Target sequence: MSASSREILAELKALLAHRFGEEVQQVMLFGSQSQGTATEDFDYDILVVLQHEYDWRKEKQIINACYHLDLKYDILTDVKVISLNELHSPKGQQPYIVNALQKGMSV

Starting nanobody sequence: QVQLQESGGGLVQAGGSLRLSCAASGSISSINSAGWYRQAPGKQRELVAVIVGGLTLLADSVKGRFTISRDNAKNTVYLQMDSLRPEDTAVYYCNAFVYGDYLGEYWGQGTQVTVSS

A model of the two together, with the target as the first chain:
Amino acid sequence: MSASSREILAELKALLAHRFGEEVQQVMLFGSQSQGTATEDFDYDILVVLQHEYDWRKEKQIINACYHLDLKYDILTDVKVISLNELHSPKGQQPYIVNALQKGMSV
Amino acid sequence: QVQLQESGGGLVQAGGSLRLSCAASGSISSINSAGWYRQAPGKQRELVAVIVGGLTLLADSVKGRFTISRDNAKNTVYLQMDSLRPEDTAVYYCNAFVYGDYLGEYWGQGTQVTVSS
């Protein structure tokens, strides 16, 4: 994994922590980045883990904050938001979430 | 086919410590998430702690006193309970989402924790 991907993820985590405080528990990069080396720098699958329940407005605010990085780095973030309680529920058992937690990169 | 078995409960004096274990047995590929709940007599069951991957959540009433952890090699989840208080007296239940032959939600039968002054 290139240093630029880790640096982008770190900047995203710092941005989200600045705007949302300790509510943001983790920001993970996952998905097929290691599989898609030919198209490598555009598609960023992001999982944002929040401490508490959230509504659609909070989710939209998070997605909008990530769009700043899309514009800055000319990338496409596909952002999924989930709470810790949702991780311990049927919603958290979806394959992409399990894979992100097991195999994803975090900073 | 998956079963959860709690252990480590008992009687302890206030200020003491206990470590609860929740061992998963049967046909197990992974424990996706786990948590501890407790229920005191006459009260509703309440969440104590959750662990998912490396992330943990603790109820406000136990922050700084309890720690949740897991040992994936042993398919076991732990609740370390320090600085115990009489109000921690309850039956403690382990709950987990486990992927074996299929994904399922499982509960243990509970273990009694009694804290005396």
């Amino acid at each position: 994994m290139s240093a630029s991907s880790r640096e982008i993820l770190a900047e995203l985590k710092a941005l989200l922590a600045h705007r949302f405080g300790e509510e943001v528990q983790q920001v993970m990069l996952f998905g097929s980045q290691s599989q898609g080396t030919a198209t490598e720098d555009f598609d960023y699958d992001i999982l944002v883990v929040l401490q508490h329940e959230y509504d659609w407005r909070k989710e939209k605010q998070i997605i909008n904050a990530c769009y700043h990085l899309d514009l800055k780095y000319d990338i496409l973030t596909d952002v999924k938001v989930i709470s810790l309680n949702e991780l311990h529920s049927p919603k958290g058992q979806q394959p992409y979430i399990v894979n992100a937690l097991q195999k994803g990169m975090s900073v | 086919q998956v079963q959860l078995q709690e252990s480590g409960g008992g009687l302890v004096q206030a200020g003491g410590s206990l470590r609860l274990s929740c061992a998963a047995s049967g046909s197990i590929s992974s424990i996706n998430s786990a948590g501890w709940y407790r229920q005191a007599p006459g009260k509703q069951r309440e969440l104590v702690a959750v662990i998912v991957g490396g992330l943990t959540l603790l109820a406000d009433s136990v922050k700084g006193r309890f720690t949740i952890s897991r040992d994936n090699a042993k398919n076991t989840v732990y609740l370390q309970m320090d600085s115990l208080r009489p109000e921690d007296t309850a039956v403690y239940y382990c709950n987990a989402f486990v992927y074996g032959d299929y994904l399922g939600e499982y509960w243990g039968q509970g273990t009694q924790v009694t804290v005396s002054s």

The target is a bacterial protein containing a polymerase beta nucleotidyltransferase domain. The site combines a helical stretch from Leu84 to Gln102 with the strand residues Gln25, Gln26 and Val49. Initially, the binder's CDR2 loop covers target Val49, Leu84 and Leu87, while CDR1 and CDR3 meet target His88 and Gln93.

All structures and binding outcomes here are computer predictions, not laboratory measurements. Numbering runs sequentially along each chain, without an antibody scheme. Every substitution is in the binder, and each mutant is compared with the parent sequence, the best design up to that point.

## Mutant 1

Problem: If the parent sequence acquires Gly35Leu/Val52Ala/Leu55Ile/Ala96Val, which way does predicted binding move?

Solution: Sharply downward, with no reliable bound structure. In the parent, Val52 rests on target Leu87, Leu55 covers target Gln26, Val49 and Leu84, and Gly35 and Ala96 graze target His88. Lost CDR2 packing or crowding near His88 could be responsible, but the substitutions cannot be judged separately.

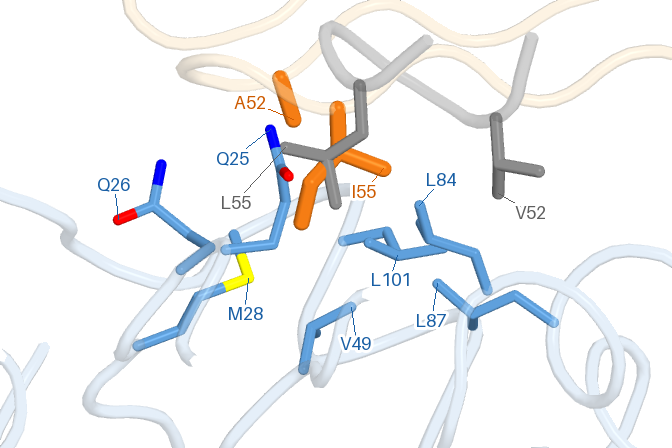
Leu55Ile and Val52Ala near target Val49, Leu84 and Leu87, with old side chains gray, new ones orange and target residues blue. Throughout, dashed lines are the polar contacts of just the one model drawn; the text counts only contacts that most of the models share.

## Mutant 2

Problem: Does Asn32Ala/Leu55Val/Leu57Phe/Phe97Leu make the binder less effective in the prediction?

Solution: No, more effective, and this becomes the parent sequence. The binder shifts. Leu57 touched only target Leu84, whereas Phe57 also spans Val49, Leu87 and Leu101, a hydrophobic patch suited to a broad ring. Val55 leaves target Gln26, Val49 and Leu84 for Leu101. Ala32 replaces a hydrogen bond to target Gln93 with packing, and Leu97 keeps target Ser89 and Pro90 while releasing His88 and Gln93.

The binder's framework joins in: Tyr37 hydrogen-bonds to target Asn85 and lies against His88, and Leu47 meets target Leu84. The gain belongs to the substitutions as a set.

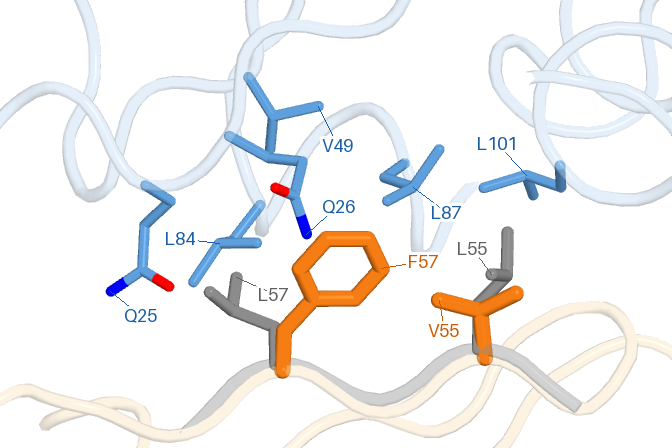
Leu57Phe and Leu55Val near target Val49, Leu84, Leu87 and Leu101, with the old binder laid onto the new pose.

## Mutant 3

Problem: Is Phe57Met/Ala96Pro worth keeping for predicted binding?

Solution: No, it declines steeply, and no convincing complex forms. Methionine removes the ring from the target's hydrophobic patch. Proline, at a CDR3 position just brushing target His88, removes a backbone NH and may distort the loop's base. Either could contribute.

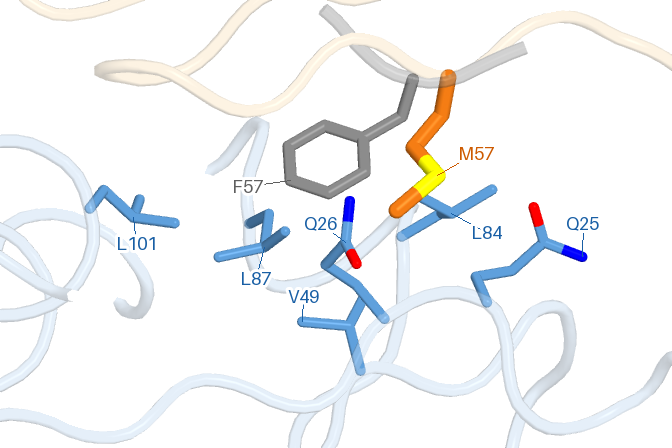
Phe57Met beside target Val49, Leu84, Leu87 and Leu101.

## Mutant 4

Problem: With Asn95Asp, is binding expected to suffer?

Solution: No, it holds steady, and the parent stays. Like asparagine, aspartate at this CDR3 position hydrogen-bonds to target His88 through both backbone and side chain, and it adds some packing there. The similar shape apparently preserves the arrangement, while the charge brings no clear benefit.

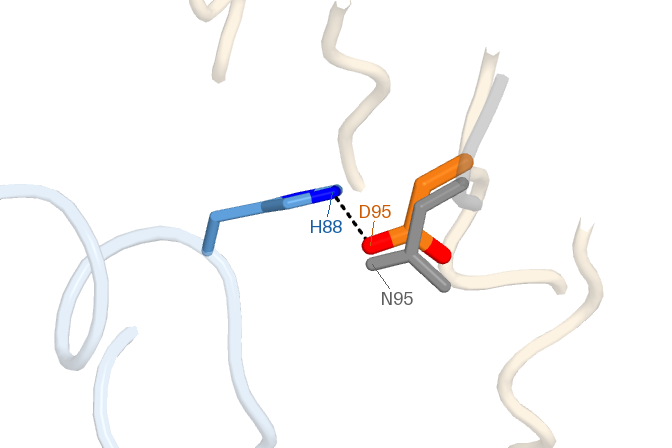
Asn95Asp beside target His88.

## Mutant 5

Problem: State how Phe57Met alone alters the predicted interaction.

Solution: It is diminished. Met57 retains target Val49, Leu84 and Leu87 and reaches Gln26, but loses Leu101. Binder Leu58 also loses its backbone hydrogen bond to target Gln25, and new bonds from binder Gly35 and Lys63 do not compensate. A flexible chain seems to fill this patch less well than a flat ring. The drop is smaller than in mutant 3, suggesting that Ala96Pro adds harm there.

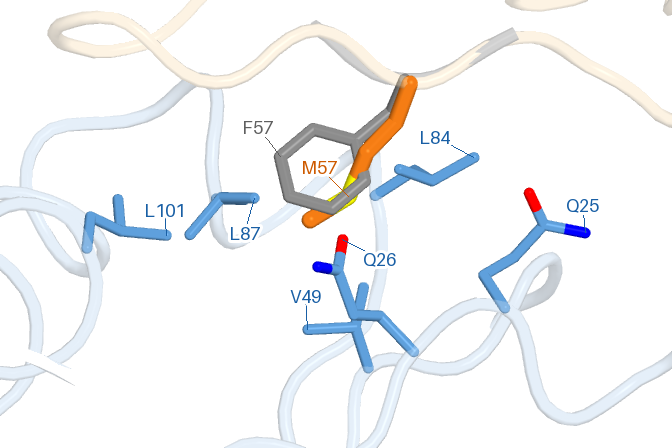
Phe57Met with target Gln26, Val49, Leu84, Leu87 and Leu101.

## Mutant 6

Problem: Where does Ala59Gly move predicted binding?

Solution: Essentially nowhere, so Ala59 remains. This CDR2 alanine only skims target Gln25 and Gln51, and glycine still skims Gln51. Binder Leu47 picks up target Asn85, but the missing methyl group seems to matter little.

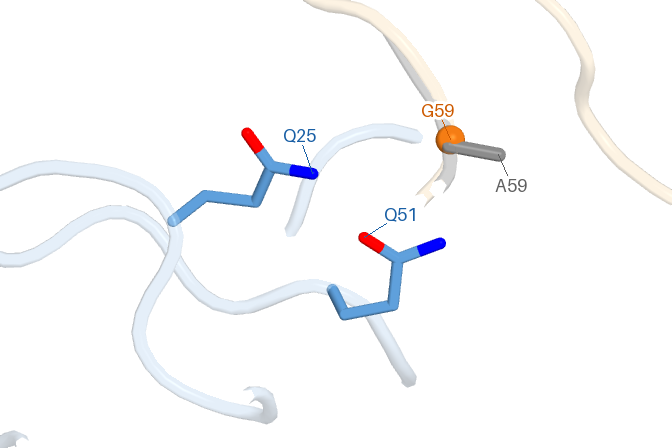
Ala59Gly near target Gln25 and Gln51.

## Mutant 7

Problem: Does Gly53Val/Glu105His leave the binder less effective in the model?

Solution: No, more effective, making this the new parent sequence. Neither original residue has a stable contact with the target. Val53 in CDR2 now lies against target Leu101 and Gln102, extending the nonpolar coverage. His105 in CDR3 rests on target His88 and hydrogen-bonds to its backbone. Binder Asp60 and Tyr99 also gain hydrogen bonds, to target Gln51 and Gln93 respectively. Both substitutions plausibly help, though neither is tested alone.

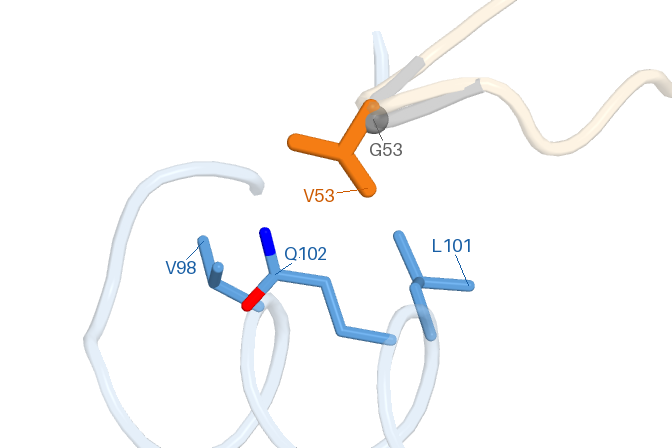
Gly53Val beside target Val98, Leu101 and Gln102.

## Mutant 8

Problem: Does Phe57Thr/Ala96Pro merit adoption for predicted binding?

Solution: No, it falls greatly, leaving no dependable pose. Small, polar threonine probably cannot cover the target surface under Phe57, which includes Val49, Leu84, Leu87 and Leu101. Proline may again disturb CDR3 near target His88, so the blame cannot be assigned.

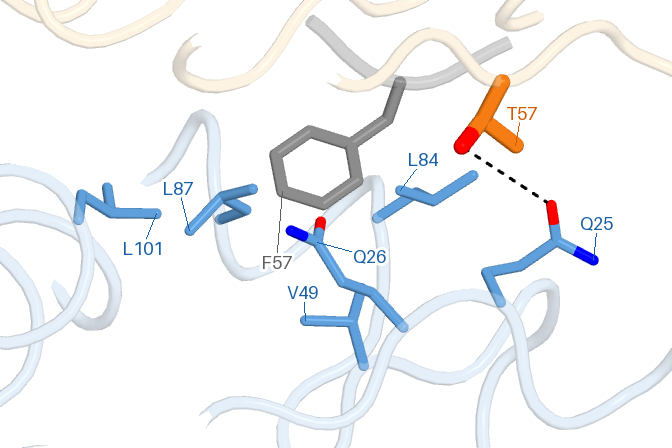
Phe57Thr near target Val49, Leu84, Leu87 and Leu101.

## Mutant 9

Problem: Would Val55Trp hurt modelled binding?

Solution: Yes, it suffers. Val55 sits on target Leu101, whereas Trp55 lies across target Gln26, Met28, Val49 and Leu84, and the binder shifts. Binder Ser30 and Ala32 reach target Gln102, but Val52 loses target Leu87, and Val53 loses target Leu101 and Gln102. The bulky ring appears to gain its contacts at its neighbors' expense.

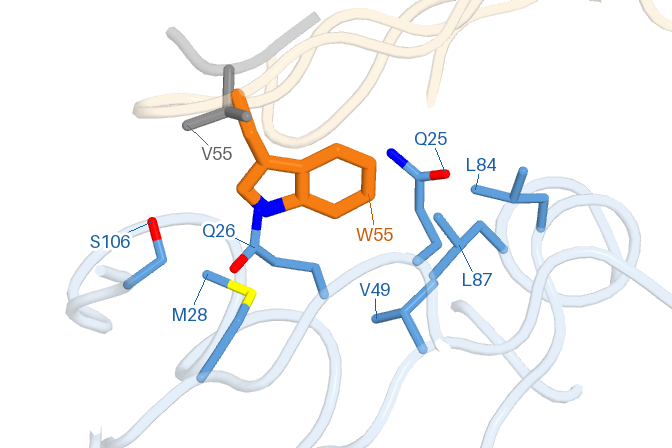
Val55Trp near target Gln26, Met28, Val49 and Leu84, with the old binder laid onto the new pose.

## Mutant 10

Problem: State the predicted effect of Gly35Tyr/Phe57Thr/Leu58Ile/Leu103Met on the interaction.

Solution: It is severely diminished, and the binder finds no credible placement. Tyrosine may crowd target His88, which Gly35 lightly touches, and threonine again removes the ring from the hydrophobic patch. Leu58's backbone bond to target Gln25 and Leu103's packing on target Pro90 and Gln93 are also at stake. No single cause is isolated.

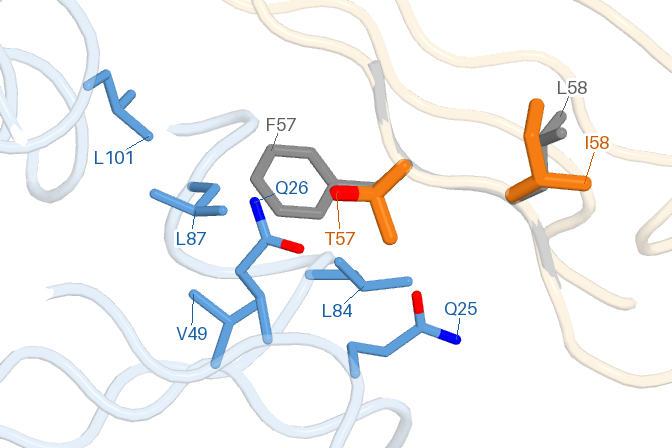
Phe57Thr and Leu58Ile near target Gln25, Val49 and Leu84, with the mutant laid onto the earlier design's pose.

## Mutant 11

Problem: If the parent sequence gains Leu58Tyr, in which direction is binding expected to go?

Solution: Upward, and this becomes the parent sequence. Both residues at this CDR2 position hydrogen-bond to target Gln25 through the backbone, and tyrosine adds no contact. The contacts therefore leave the improvement unexplained.

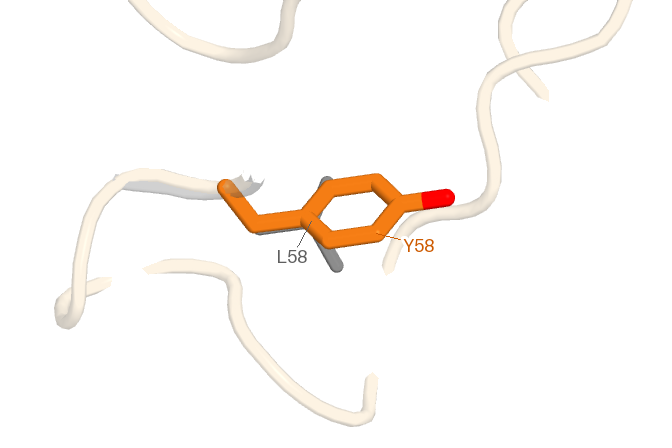
Leu58Tyr, with no target residue close enough to be drawn.

## Mutant 12

Problem: Does Gly104Glu weaken predicted binding?

Solution: No, the binder is about equally effective, and Gly104 stays. Neither residue at this CDR3 position engages the target consistently, so the charge probably faces solvent. Neighboring Leu103 gains packing on target Gln93, to little effect.

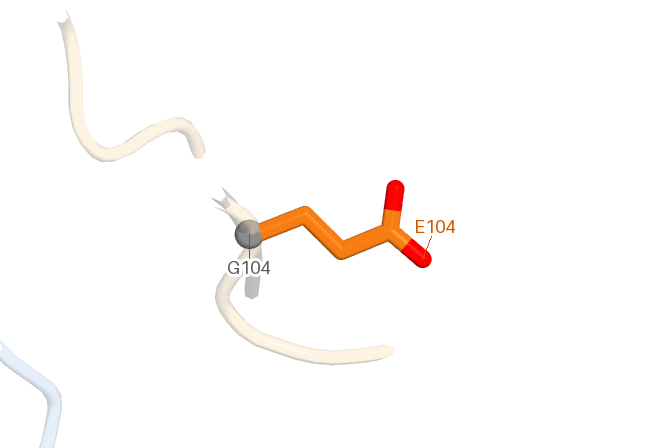
Gly104Glu, with no target residue near enough to show.

## Mutant 13

Problem: Is Ala32Lys worth keeping for modelled binding?

Solution: Not especially; little changes, and Ala32 remains. Both side chains at this CDR1 position lean on target Gln93. Lysine's charge finds no partner, so its extra length seems merely tolerated.

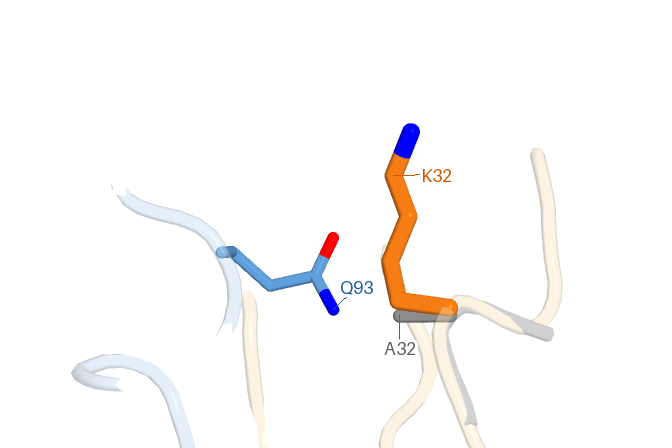
Ala32Lys beside target Gln93.

## Mutant 14

Problem: Does predicted binding suffer with Ala96Trp?

Solution: No, it stays level, and the parent is retained. Tryptophan, like alanine, only grazes target His88, while binder Phe57 picks up target Gln26. The side chain probably points away from the interface, so any harm from proline here more likely concerns the backbone than size.

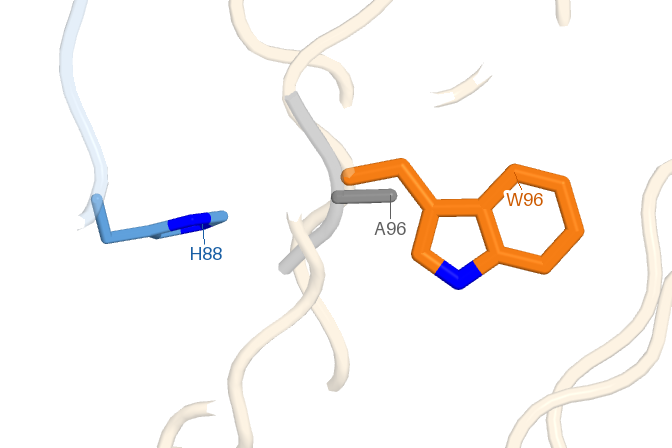
Ala96Trp near target His88.

## Mutant 15

Problem: State how Ala32Ile/Ser33Arg/Asn95Lys/Leu97Phe changes the modelled interaction.

Solution: It is greatly diminished, with no trustworthy complex. In the parent, Ser33 and Asn95 hydrogen-bond to target His88, Leu97 covers target His88, Ser89 and Pro90, and Ala32 meets target Gln93. Long, positive side chains probably fit poorly around the histidine. Position 32 tolerates lysine and the starting design has Phe97, which casts more suspicion on Arg33 and Lys95 without proving it.

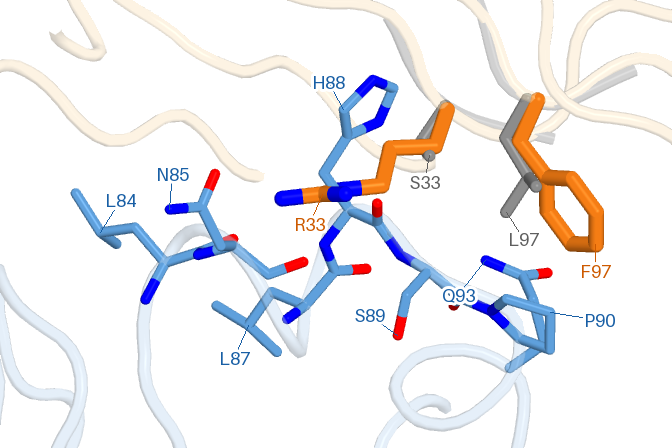
Ser33Arg and Leu97Phe near target His88, Ser89, Pro90 and Gln93, with the mutant laid onto the earlier design's pose.

## Mutant 16

Problem: Which way does Ala34His shift expected binding?

Solution: It stays roughly flat, so Ala34 is kept. Either residue at this CDR1 position has only a glancing contact with target His88. Binder Tyr37 loses its hydrogen bond to target Asn85, and Asn95 its backbone bond to target His88. New packing, of Asp60 on target Gln51 and Leu103 on target Gln93, may offset this.

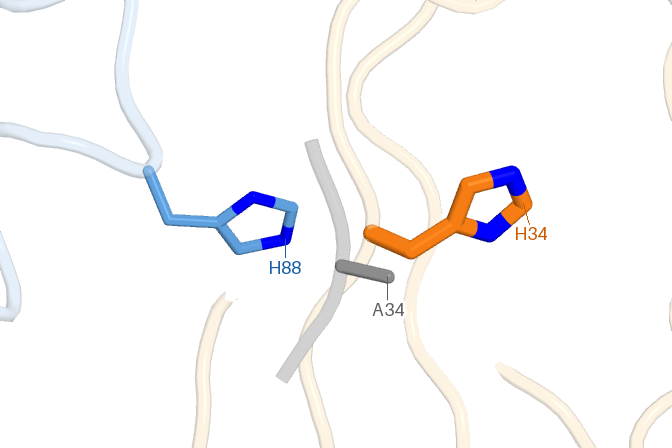
Ala34His near target His88.

## Mutant 17

Problem: Does Val52His/Tyr58Arg/Ala59Pro/Leu103Gln reduce the binder's predicted effectiveness?

Solution: Yes, by a wide margin. His52 keeps valine's contacts with target Leu87 and Leu101 and adds a hydrogen bond to the backbone of target Gly92, but puts a polar ring against leucines. Arg58 loses the backbone bond to target Gln25, Pro59 presses on target Gln51, and Gln103 leaves target Pro90. Tyr37's bond to target Asn85 and Asn95's backbone bond to target His88 also vanish. The combined losses seem to outweigh the new contacts.

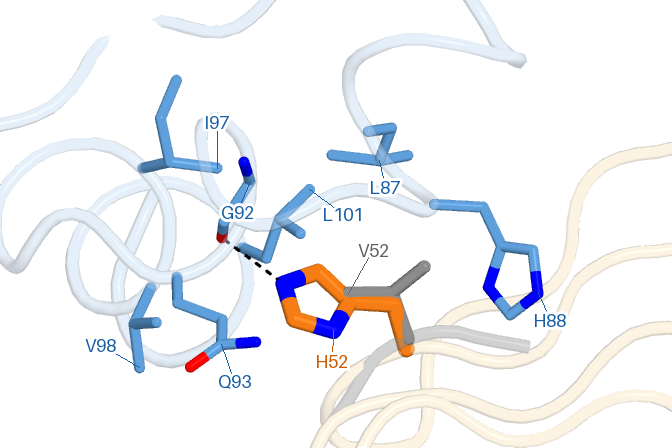
Val52His among target Leu87, Gly92 and Leu101.

## The resulting design

The best design is mutant 11, carrying Asn32Ala/Gly53Val/Leu55Val/Leu57Phe/Leu58Tyr/Phe97Leu/Glu105His. It is predicted to bind far better than the starting nanobody, with moderate confidence in its interface.

Final sequence: QVQLQESGGGLVQAGGSLRLSCAASGSISSIASAGWYRQAPGKQRELVAVIVVGVTFYADSVKGRFTISRDNAKNTVYLQMDSLRPEDTAVYYCNALVYGDYLGHYWGQGTQVTVSS

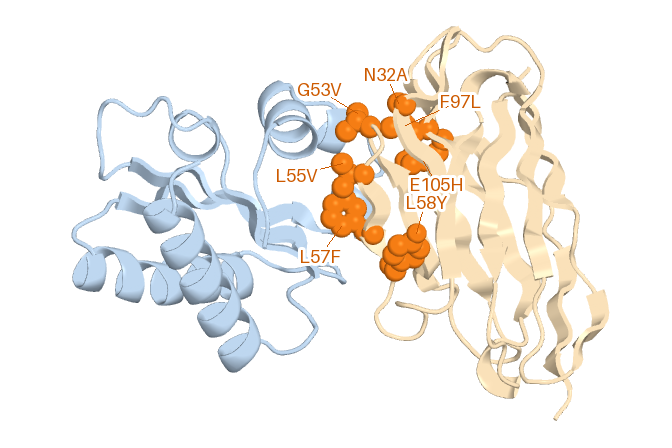
The whole final complex, with the target pale blue, the binder pale orange and side chains that differ from the start as orange spheres.

## What this target wants

The predictions favor a hydrophobic CDR2 over target Val49, Leu84, Leu87, Val98 and Leu101: an aromatic ring at binder position 57, with compact valines at 52, 53 and 55. They also prefer tyrosine to leucine at 58, for reasons that remain unclear.

Around target His88, they favor short hydrogen-bonding side chains at binder positions 33 and 95 (serine, and asparagine or aspartate), accompanied by Tyr37 and His105. Binder Leu97 and Leu103 cover target Pro90. Positions 32, 34, 59, 96 and 104 each accept a substitution with little predicted change.

The predictions argue against methionine at 57 and tryptophan at 55. Threonine at 57, proline at 96, bulk at 35, histidine at 52 and long positive residues at 33 or 95 also look risky, although these appear only alongside other substitutions.